Minibinder design against an SCP2 domain-containing protein

The binder covers a patch of the target made of two helical stretches, a short strand and the loops that join them. Methionine, phenylalanine and leucine side chains lie there alongside lysines, polar groups and exposed backbone. The target is an SCP2 domain-containing protein from a Deltaproteobacteria bacterium, possibly one domain of a longer chain, and the binder is an 89-residue helical miniprotein. All structures and binding outcomes here are computer predictions, not measurements.

Target sequence: MKFNNAKEVFERMPESFDSEAAEGVNVVYQFNINDATPADYTVKIKDGALEVSAGVHENPTLNLSMSEENWLKLVEGKLNPAMAFMSGKIKAKGDLFVAQKFGTYFKLS

Starting binder sequence: SEENIEVTRELFEKKGLSSEKIEKLIEIPVQFSKKDEEEKEEIMDELEEVMEISDEKEMYKKMAEILEKHGIKVSPEDLREFMKILEGN

Predicted starting complex, target first:
Amino acid sequence: MKFNNAKEVFERMPESFDSEAAEGVNVVYQFNINDATPADYTVKIKDGALEVSAGVHENPTLNLSMSEENWLKLVEGKLNPAMAFMSGKIKAKGDLFVAQKFGTYFKLS
Amino acid sequence: SEENIEVTRELFEKKGLSSEKIEKLIEIPVQFSKKDEEEKEEIMDELEEVMEISDEKEMYKKMAEILEKHGIKVSPEDLREFMKILEGN
């Protein structure tokens, strides 16, 4: 998979969303792609439904911050998530277990 | 980063690891964070190469050798435990 920018990744999330995998899930992910425009995206998953919007949620379950380059590498499978976290390429605030579950809600190979 | 180290500690606590084990494992990212950015990238490039090794035991042995070359002493067993927990296993 290849994407041109961070905005495209967020806009296309519904295409791969797995509502069955997200049954009973209630989480709010806040992404800050610090050099993108827009930089802030809220991804809400509630009871098998997905909502993606630009902006800042006032009480997210987890905040994730990274550069656009690293975001694109991550979603394209060119950057190992654990290694990115260890190296500081991804910065997290909140429940790290929630971060580990994010990819399980999507059918992106 | 200091924030990533703290959320990692919280994850390990949530997994039920003892304080002694947590402090032992957390030394990996603490020592990594002390490297300058050029050395961090060098380490990451080398680690990414050996992560292609299919034999898990050999992979962690090679990863531990790379880290020790850069002044981060860790056993392959501790590194495996650290990475497995961080990967959600």

At the start, the binder's first helix lies against target F85, L96 and F97, with binder N4 hydrogen bonding to the target backbone. The second helix meets target M86 and S87, the third covers target M83, and the fifth reaches target A82, F85 and Q100. Each variant is made from the best design so far, called the parent sequence, and compared with it. Swaps always refer to binder residues.

Introduced into this binder, E87A is predicted to be a neutral change for binding. In the fifth helix, glutamate and alanine both only graze target A82 and Q100, so the acid appears to contribute little. The parent sequence stays.

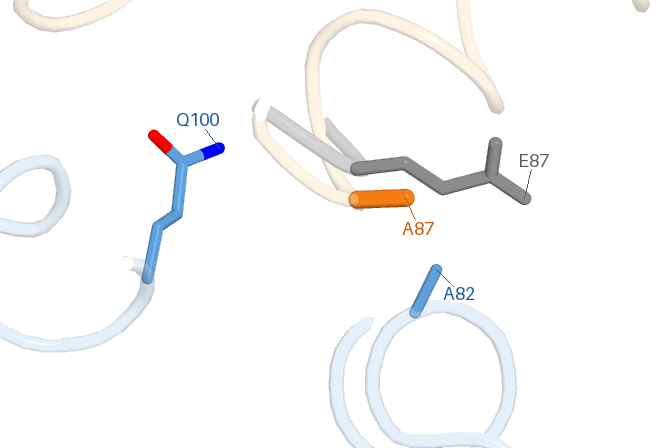
E87A beside target A82 and Q100, with the old side chain gray, the new one orange and target residues blue. Only one of the repeated predictions is pictured each time, with dashes for its possible hydrogen bonds; the text follows the consensus of the predictions, so the two can differ.

Applied to the parent sequence, M44L, M51E and L86I together favor predicted binding. In the third helix, L44 keeps the methionine's contacts with target M83 and S87 and adds K89. E51 still rests against target N80 and M83, and now hydrogen bonds to the N80 amide, which suits a carboxylate. I86 preserves the leucine's contacts with target A82, F85 and Q100. Elsewhere, binder E37 gains a salt bridge to target K89, and binder M63 and M83 meet target M83 and M86, respectively. The credit cannot be divided, and all three swaps are carried forward.

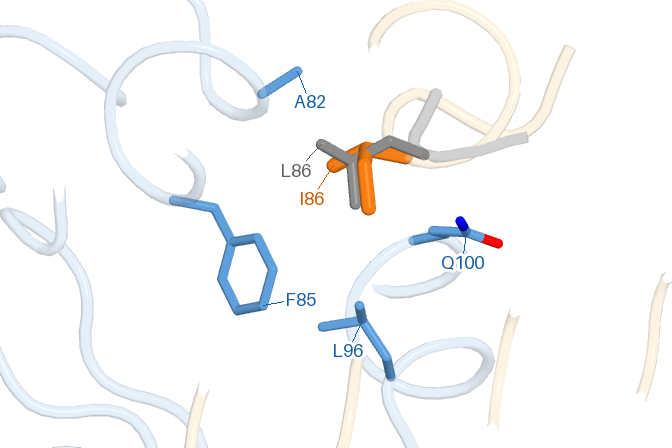
L86I with target A82, F85, L96 and Q100.

The E41M, L44I and G88Y variant looks like a large step backward in the model. Methionine cannot replace the salt bridge from binder E41 to target K89, I44 loses K89 too, and the bridge from binder E37 disappears. Binder I28 and F82 also come away from target M86, while Y88 only skims target Q100, as glycine does. Releasing K89 and M86 is a plausible cause, and the swaps are dropped.

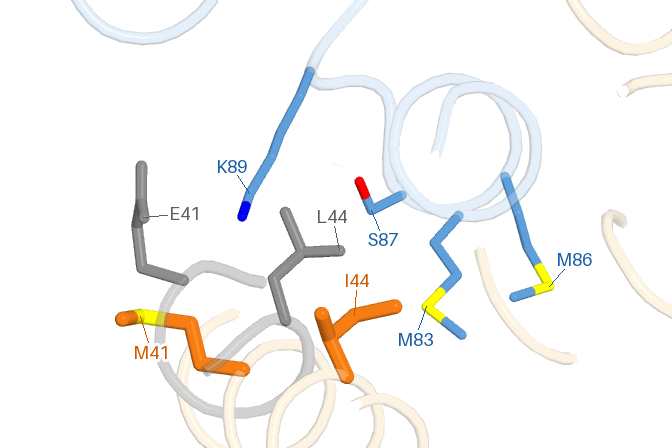
L44I and E41M near target M83, M86, S87 and K89.

If E37M, L47V and E87K are engineered into this binder, the target is expected to find it a looser partner. M37 gives up the salt bridge to target K89. The shorter V47 still touches target M83, but binder E51 and M63 no longer do, which suggests a poorer fit around that methionine. K87 contacts target A82 just as the glutamate does. None of these is kept.

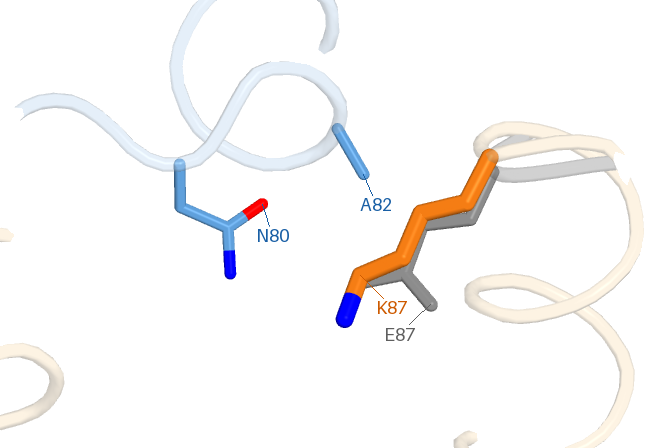
E87K beside target N80 and A82.

Within the binding region, V7S, F32L and E48Q have a neutral predicted influence on binding. In the first helix, S7 trades the valine's contact with target F85 for one with L96 and a hydrogen bond to the A92 backbone. L32 loses target S87 but remains a hydrophobic partner for M86, and Q48 sits only loosely near the target's K78 loop. Gains and losses may cancel, and the parent sequence is unchanged.

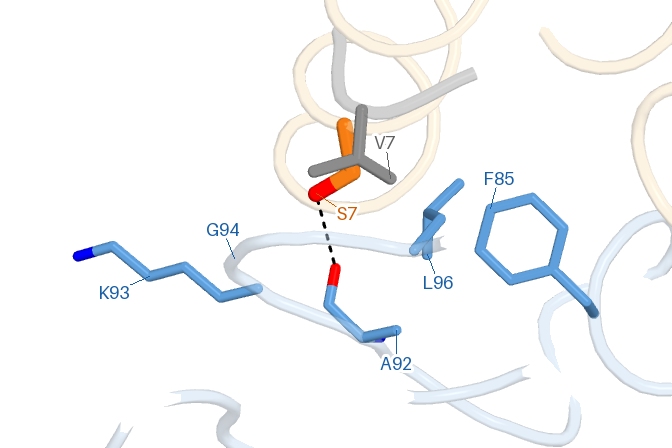
V7S among target F85, A92, K93, G94 and L96.

With E48W, F82N and G88N, the binder is computed to bind far more weakly than the parent sequence. The model cannot place it reliably, so there are no new contacts to interpret. In the parent sequence, binder F82 lies against target M86, while E48 and G88 hardly reach the target. A polar asparagine at 82 may undermine that hydrophobic contact or the binder's own fold, but this is conjecture. The variant is discarded.

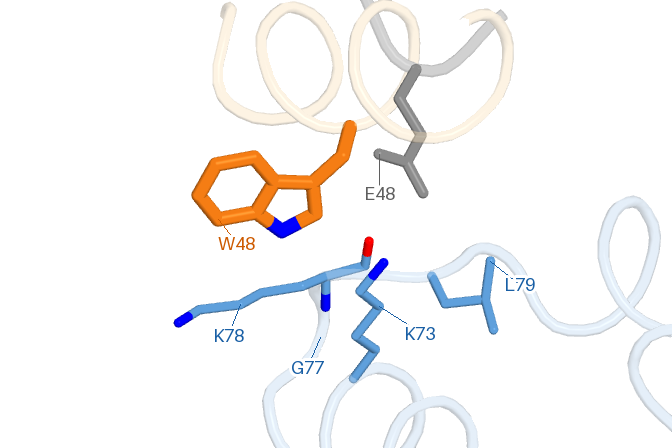
E48W near target K73, G77, K78 and L79.

Introduced on its own, E41D is a predicted improvement for binding. This third-helix acid keeps its salt bridge to target K89 and loses the additional nonpolar contact that glutamate makes with it. The shorter, less flexible side chain may hold the charge in a better position, though the contacts alone do not explain the gain. D41 joins the parent sequence.

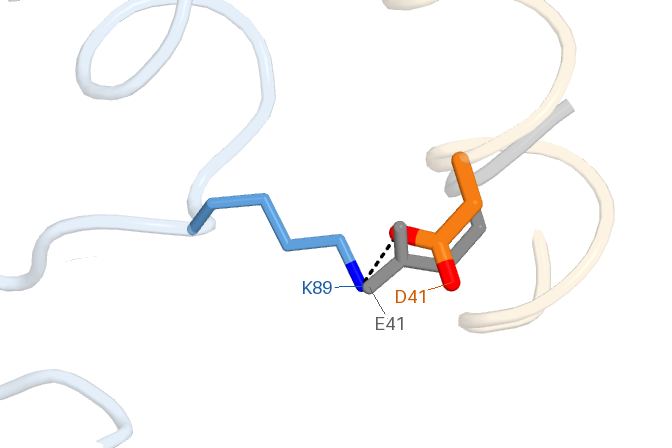
E41D facing target K89.

Applied together, N4A, E51R and M63L strongly disfavor modelled binding. The amide of binder N4 hydrogen bonds to the backbone of target F85, I90 and A92, which alanine's methyl group cannot do. R51 stays against target N80 and M83 but loses the hydrogen bond to N80, and L63 still meets target M83. New contacts from binder T8, L44 and E48 do not compensate. The lost hydrogen bonds are the likeliest cause, and the swaps are set aside.

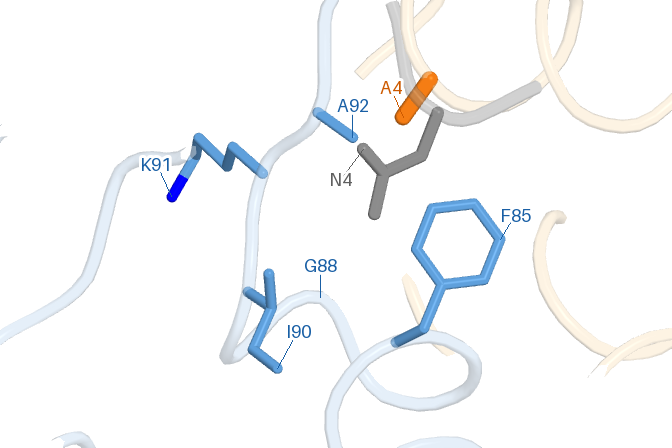
N4A with target F85, G88, I90, K91 and A92.

The F32Q, M63Y and I86W variant looks like a major step backward by prediction. Q32 and Y63 retain their target partners, and the bulky W86 adds target P81 and L96. However, binder E51 loses its hydrogen bond to target N80, and binder M83 leaves target M86. The larger rings may push the helices out of place, and glutamine is probably a poor cover for target M86. Touching more of the target does not ensure a better fit, and the parent sequence stands.

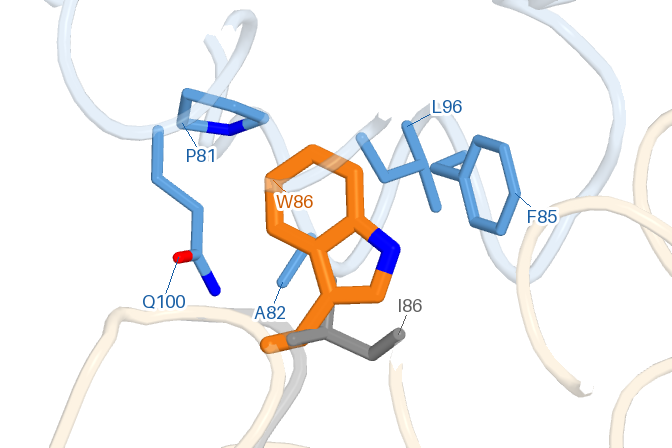
I86W with target P81, A82, F85, L96 and Q100.

If F32H, E37Y and K40Q are built in, the target is expected to find the binder a much looser partner. H32 keeps target S87 but loses M86, as do binder I28 and M83. Y37 forms neither the glutamate's salt bridge nor its backbone hydrogen bond to target K89, and the bridge from binder D41 goes too. Q40 gives up the lysine's hydrogen bond to the target S87 backbone and its contact with K89. Binder L11 and K15 pick up target F97, apparently too little in return. These swaps are not kept.

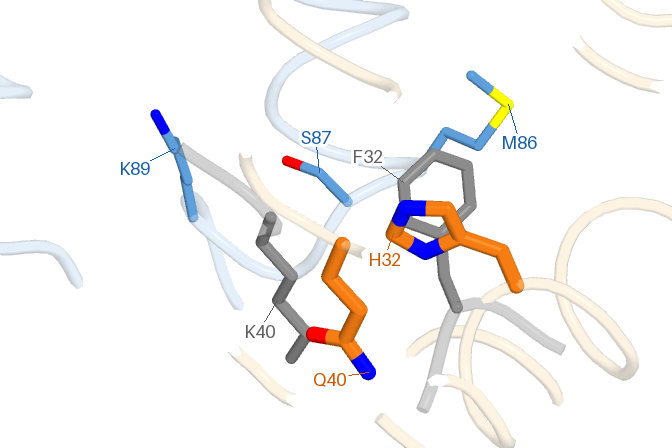
F32H and K40Q near target M86, S87 and K89.

Within the binding region, L44I, L47D and E87L disfavor predicted binding. I44 holds target K89 but loses M83 and S87, and D47 puts a charge against the nonpolar side chain of target M83. Binder E51, M63 and M83 withdraw from that methionine as well. L87 gains contact with target P81 and A82, and other contacts form nearby, but the disturbance around target M83 seems to outweigh them. The parent sequence is retained.

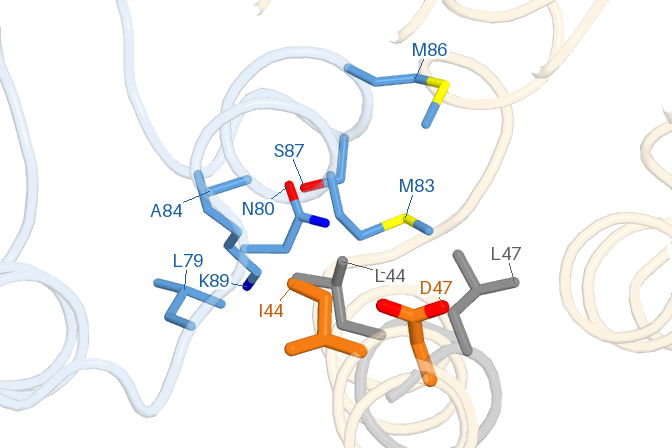
L44I and L47D near target L79, N80, M83, M86, S87 and K89.

With E3D, E37L and E87R, the binder is computed to bind more weakly than the parent sequence. D3 is as peripheral to target A92 and K93 as the glutamate, and R87 settles against target A82. The clearest loss is at 37, where leucine makes neither the salt bridge nor the backbone hydrogen bond to target K89. That probably accounts for the decline, and the variant is dropped.

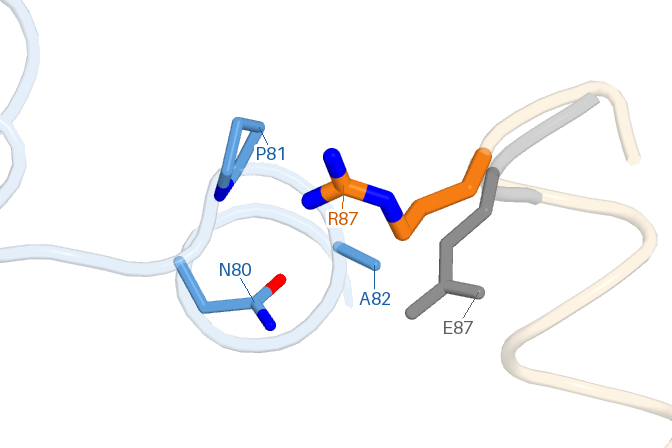
E87R beside target N80, P81 and A82.

Introduced together, K14L, K40I and L44H are a predicted setback for binding. L14 removes a salt bridge to target D95, and I40 keeps target K89 but loses the hydrogen bond to the S87 backbone. H44 adds contact with target L79 and a hydrogen bond to S87, yet binder E37 loses its bridge to target K89 and binder E51 leaves target N80. The new bond appears not to repay the lost ones, and none of the swaps is adopted.

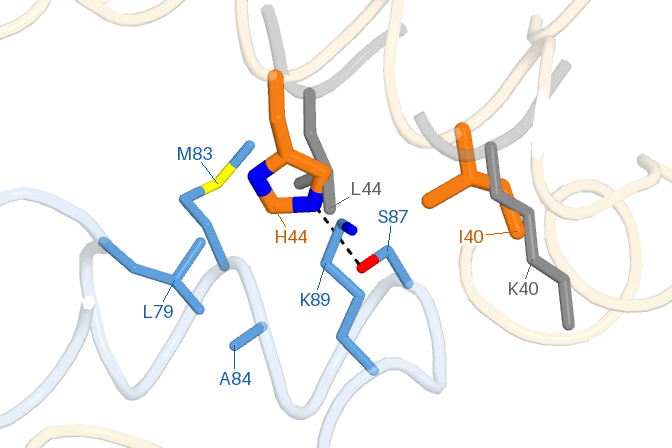
L44H and K40I near target L79, M83, A84, S87 and K89.

Applied to the parent sequence, E37W, L44T and M63L heavily disfavor modelled binding. W37 makes no lasting target contact in place of the glutamate's hold on K89. The small, polar T44 reaches target K89 but no longer M83 or S87, while L63 keeps target M83. The third helix seems to lose both ionic and hydrophobic support, so the parent sequence stays.

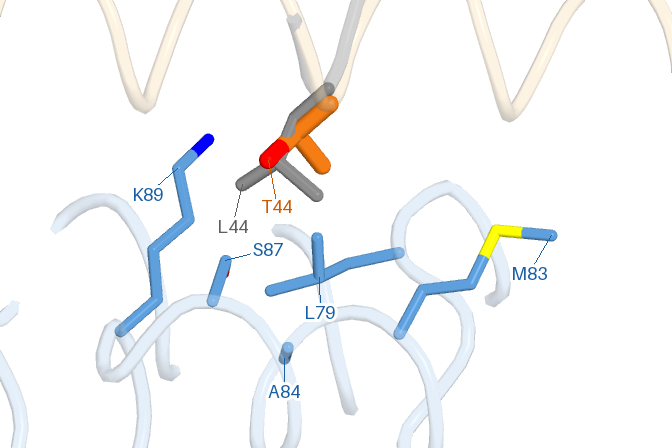
L44T near target L79, M83, A84, S87 and K89.

The single-swap F32K variant looks like a large step backward in the prediction. Lysine still touches target S87 but loses M86, and new contacts from binder L11 to target F97 and Q100 do not make up for it. This swap isolates position 32, suggesting that target M86 needs a hydrophobic neighbor here. That fits the tolerated variant carrying leucine and the poor ones carrying glutamine or histidine. F32 is retained.

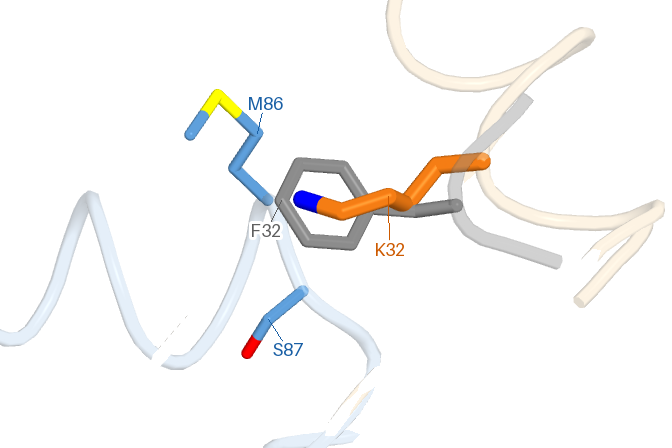
F32K beside target M86 and S87.

If V7T, L11H and E48Q are engineered into this binder, the target is expected to find it a tighter partner. T7 keeps the valine's contact with target F85, adds A92 and L96, and hydrogen bonds to the A92 backbone. Threonine offers both a methyl and a hydroxyl, which may be why it holds F85 where serine does not. H11 keeps target L96, adds F97 and hydrogen bonds to Q100. Q48 donates a hydrogen bond to the target K78 backbone, although it makes none in the earlier neutral variant. No swap can be credited alone, and all three are carried forward.

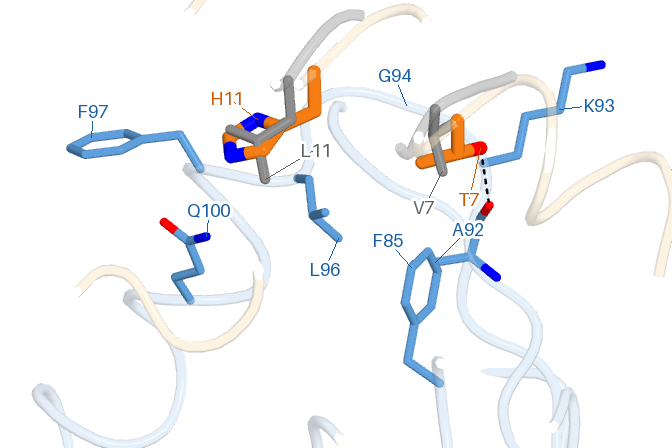
V7T and L11H with target F85, A92, K93, G94, L96, F97 and Q100.

The best design overall carries V7T, L11H, E41D, M44L, E48Q, M51E and L86I. It is predicted to bind far better than the starting binder, with a confidently modelled interface.

Final binder sequence: SEENIETTREHFEKKGLSSEKIEKLIEIPVQFSKKDEEEKDEILDELQEVEEISDEKEMYKKMAEILEKHGIKVSPEDLREFMKIIEGN

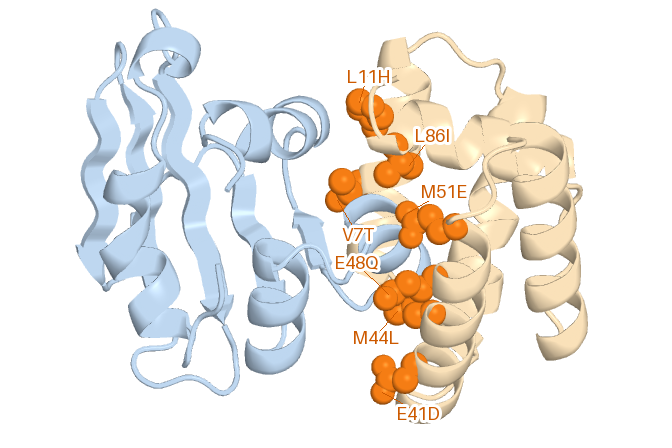
The whole final complex, with the target pale blue, the binder pale orange and side chains that differ from the start as orange spheres.

The predictions favor a binder that covers target M83 and M86 with well-fitted hydrophobic side chains. Binder L44, L47 and M63 surround target M83, while binder I28, F32 and F82 cover target M86, and binder M83 touches both. Binder I86 adds contact with target A82 and F85. Around this center, the predictions favor acids at binder 37 and 41 for target K89, with aspartate preferred at 41, and lysine at 40 for the target S87 backbone.

The favored design also pairs polar side chains with the target's exposed polar groups. Binder N4 and T7 bond to the backbone around target A92, binder H11 to target Q100, binder Q48 to the target K78 backbone, and binder E51 to target N80. Binder position 87 appears to tolerate losing its acid.

The predictions argue against lysine at binder 32, and probably other polar residues there. They also disfavor removing the acids at 37 and 41 or the amide at 4, placing smaller, charged or beta-branched residues at 44 and 47, and adding bulky rings at 63 and 86. Apart from F32K, these warnings come from combined swaps, so they are less certain for any one position.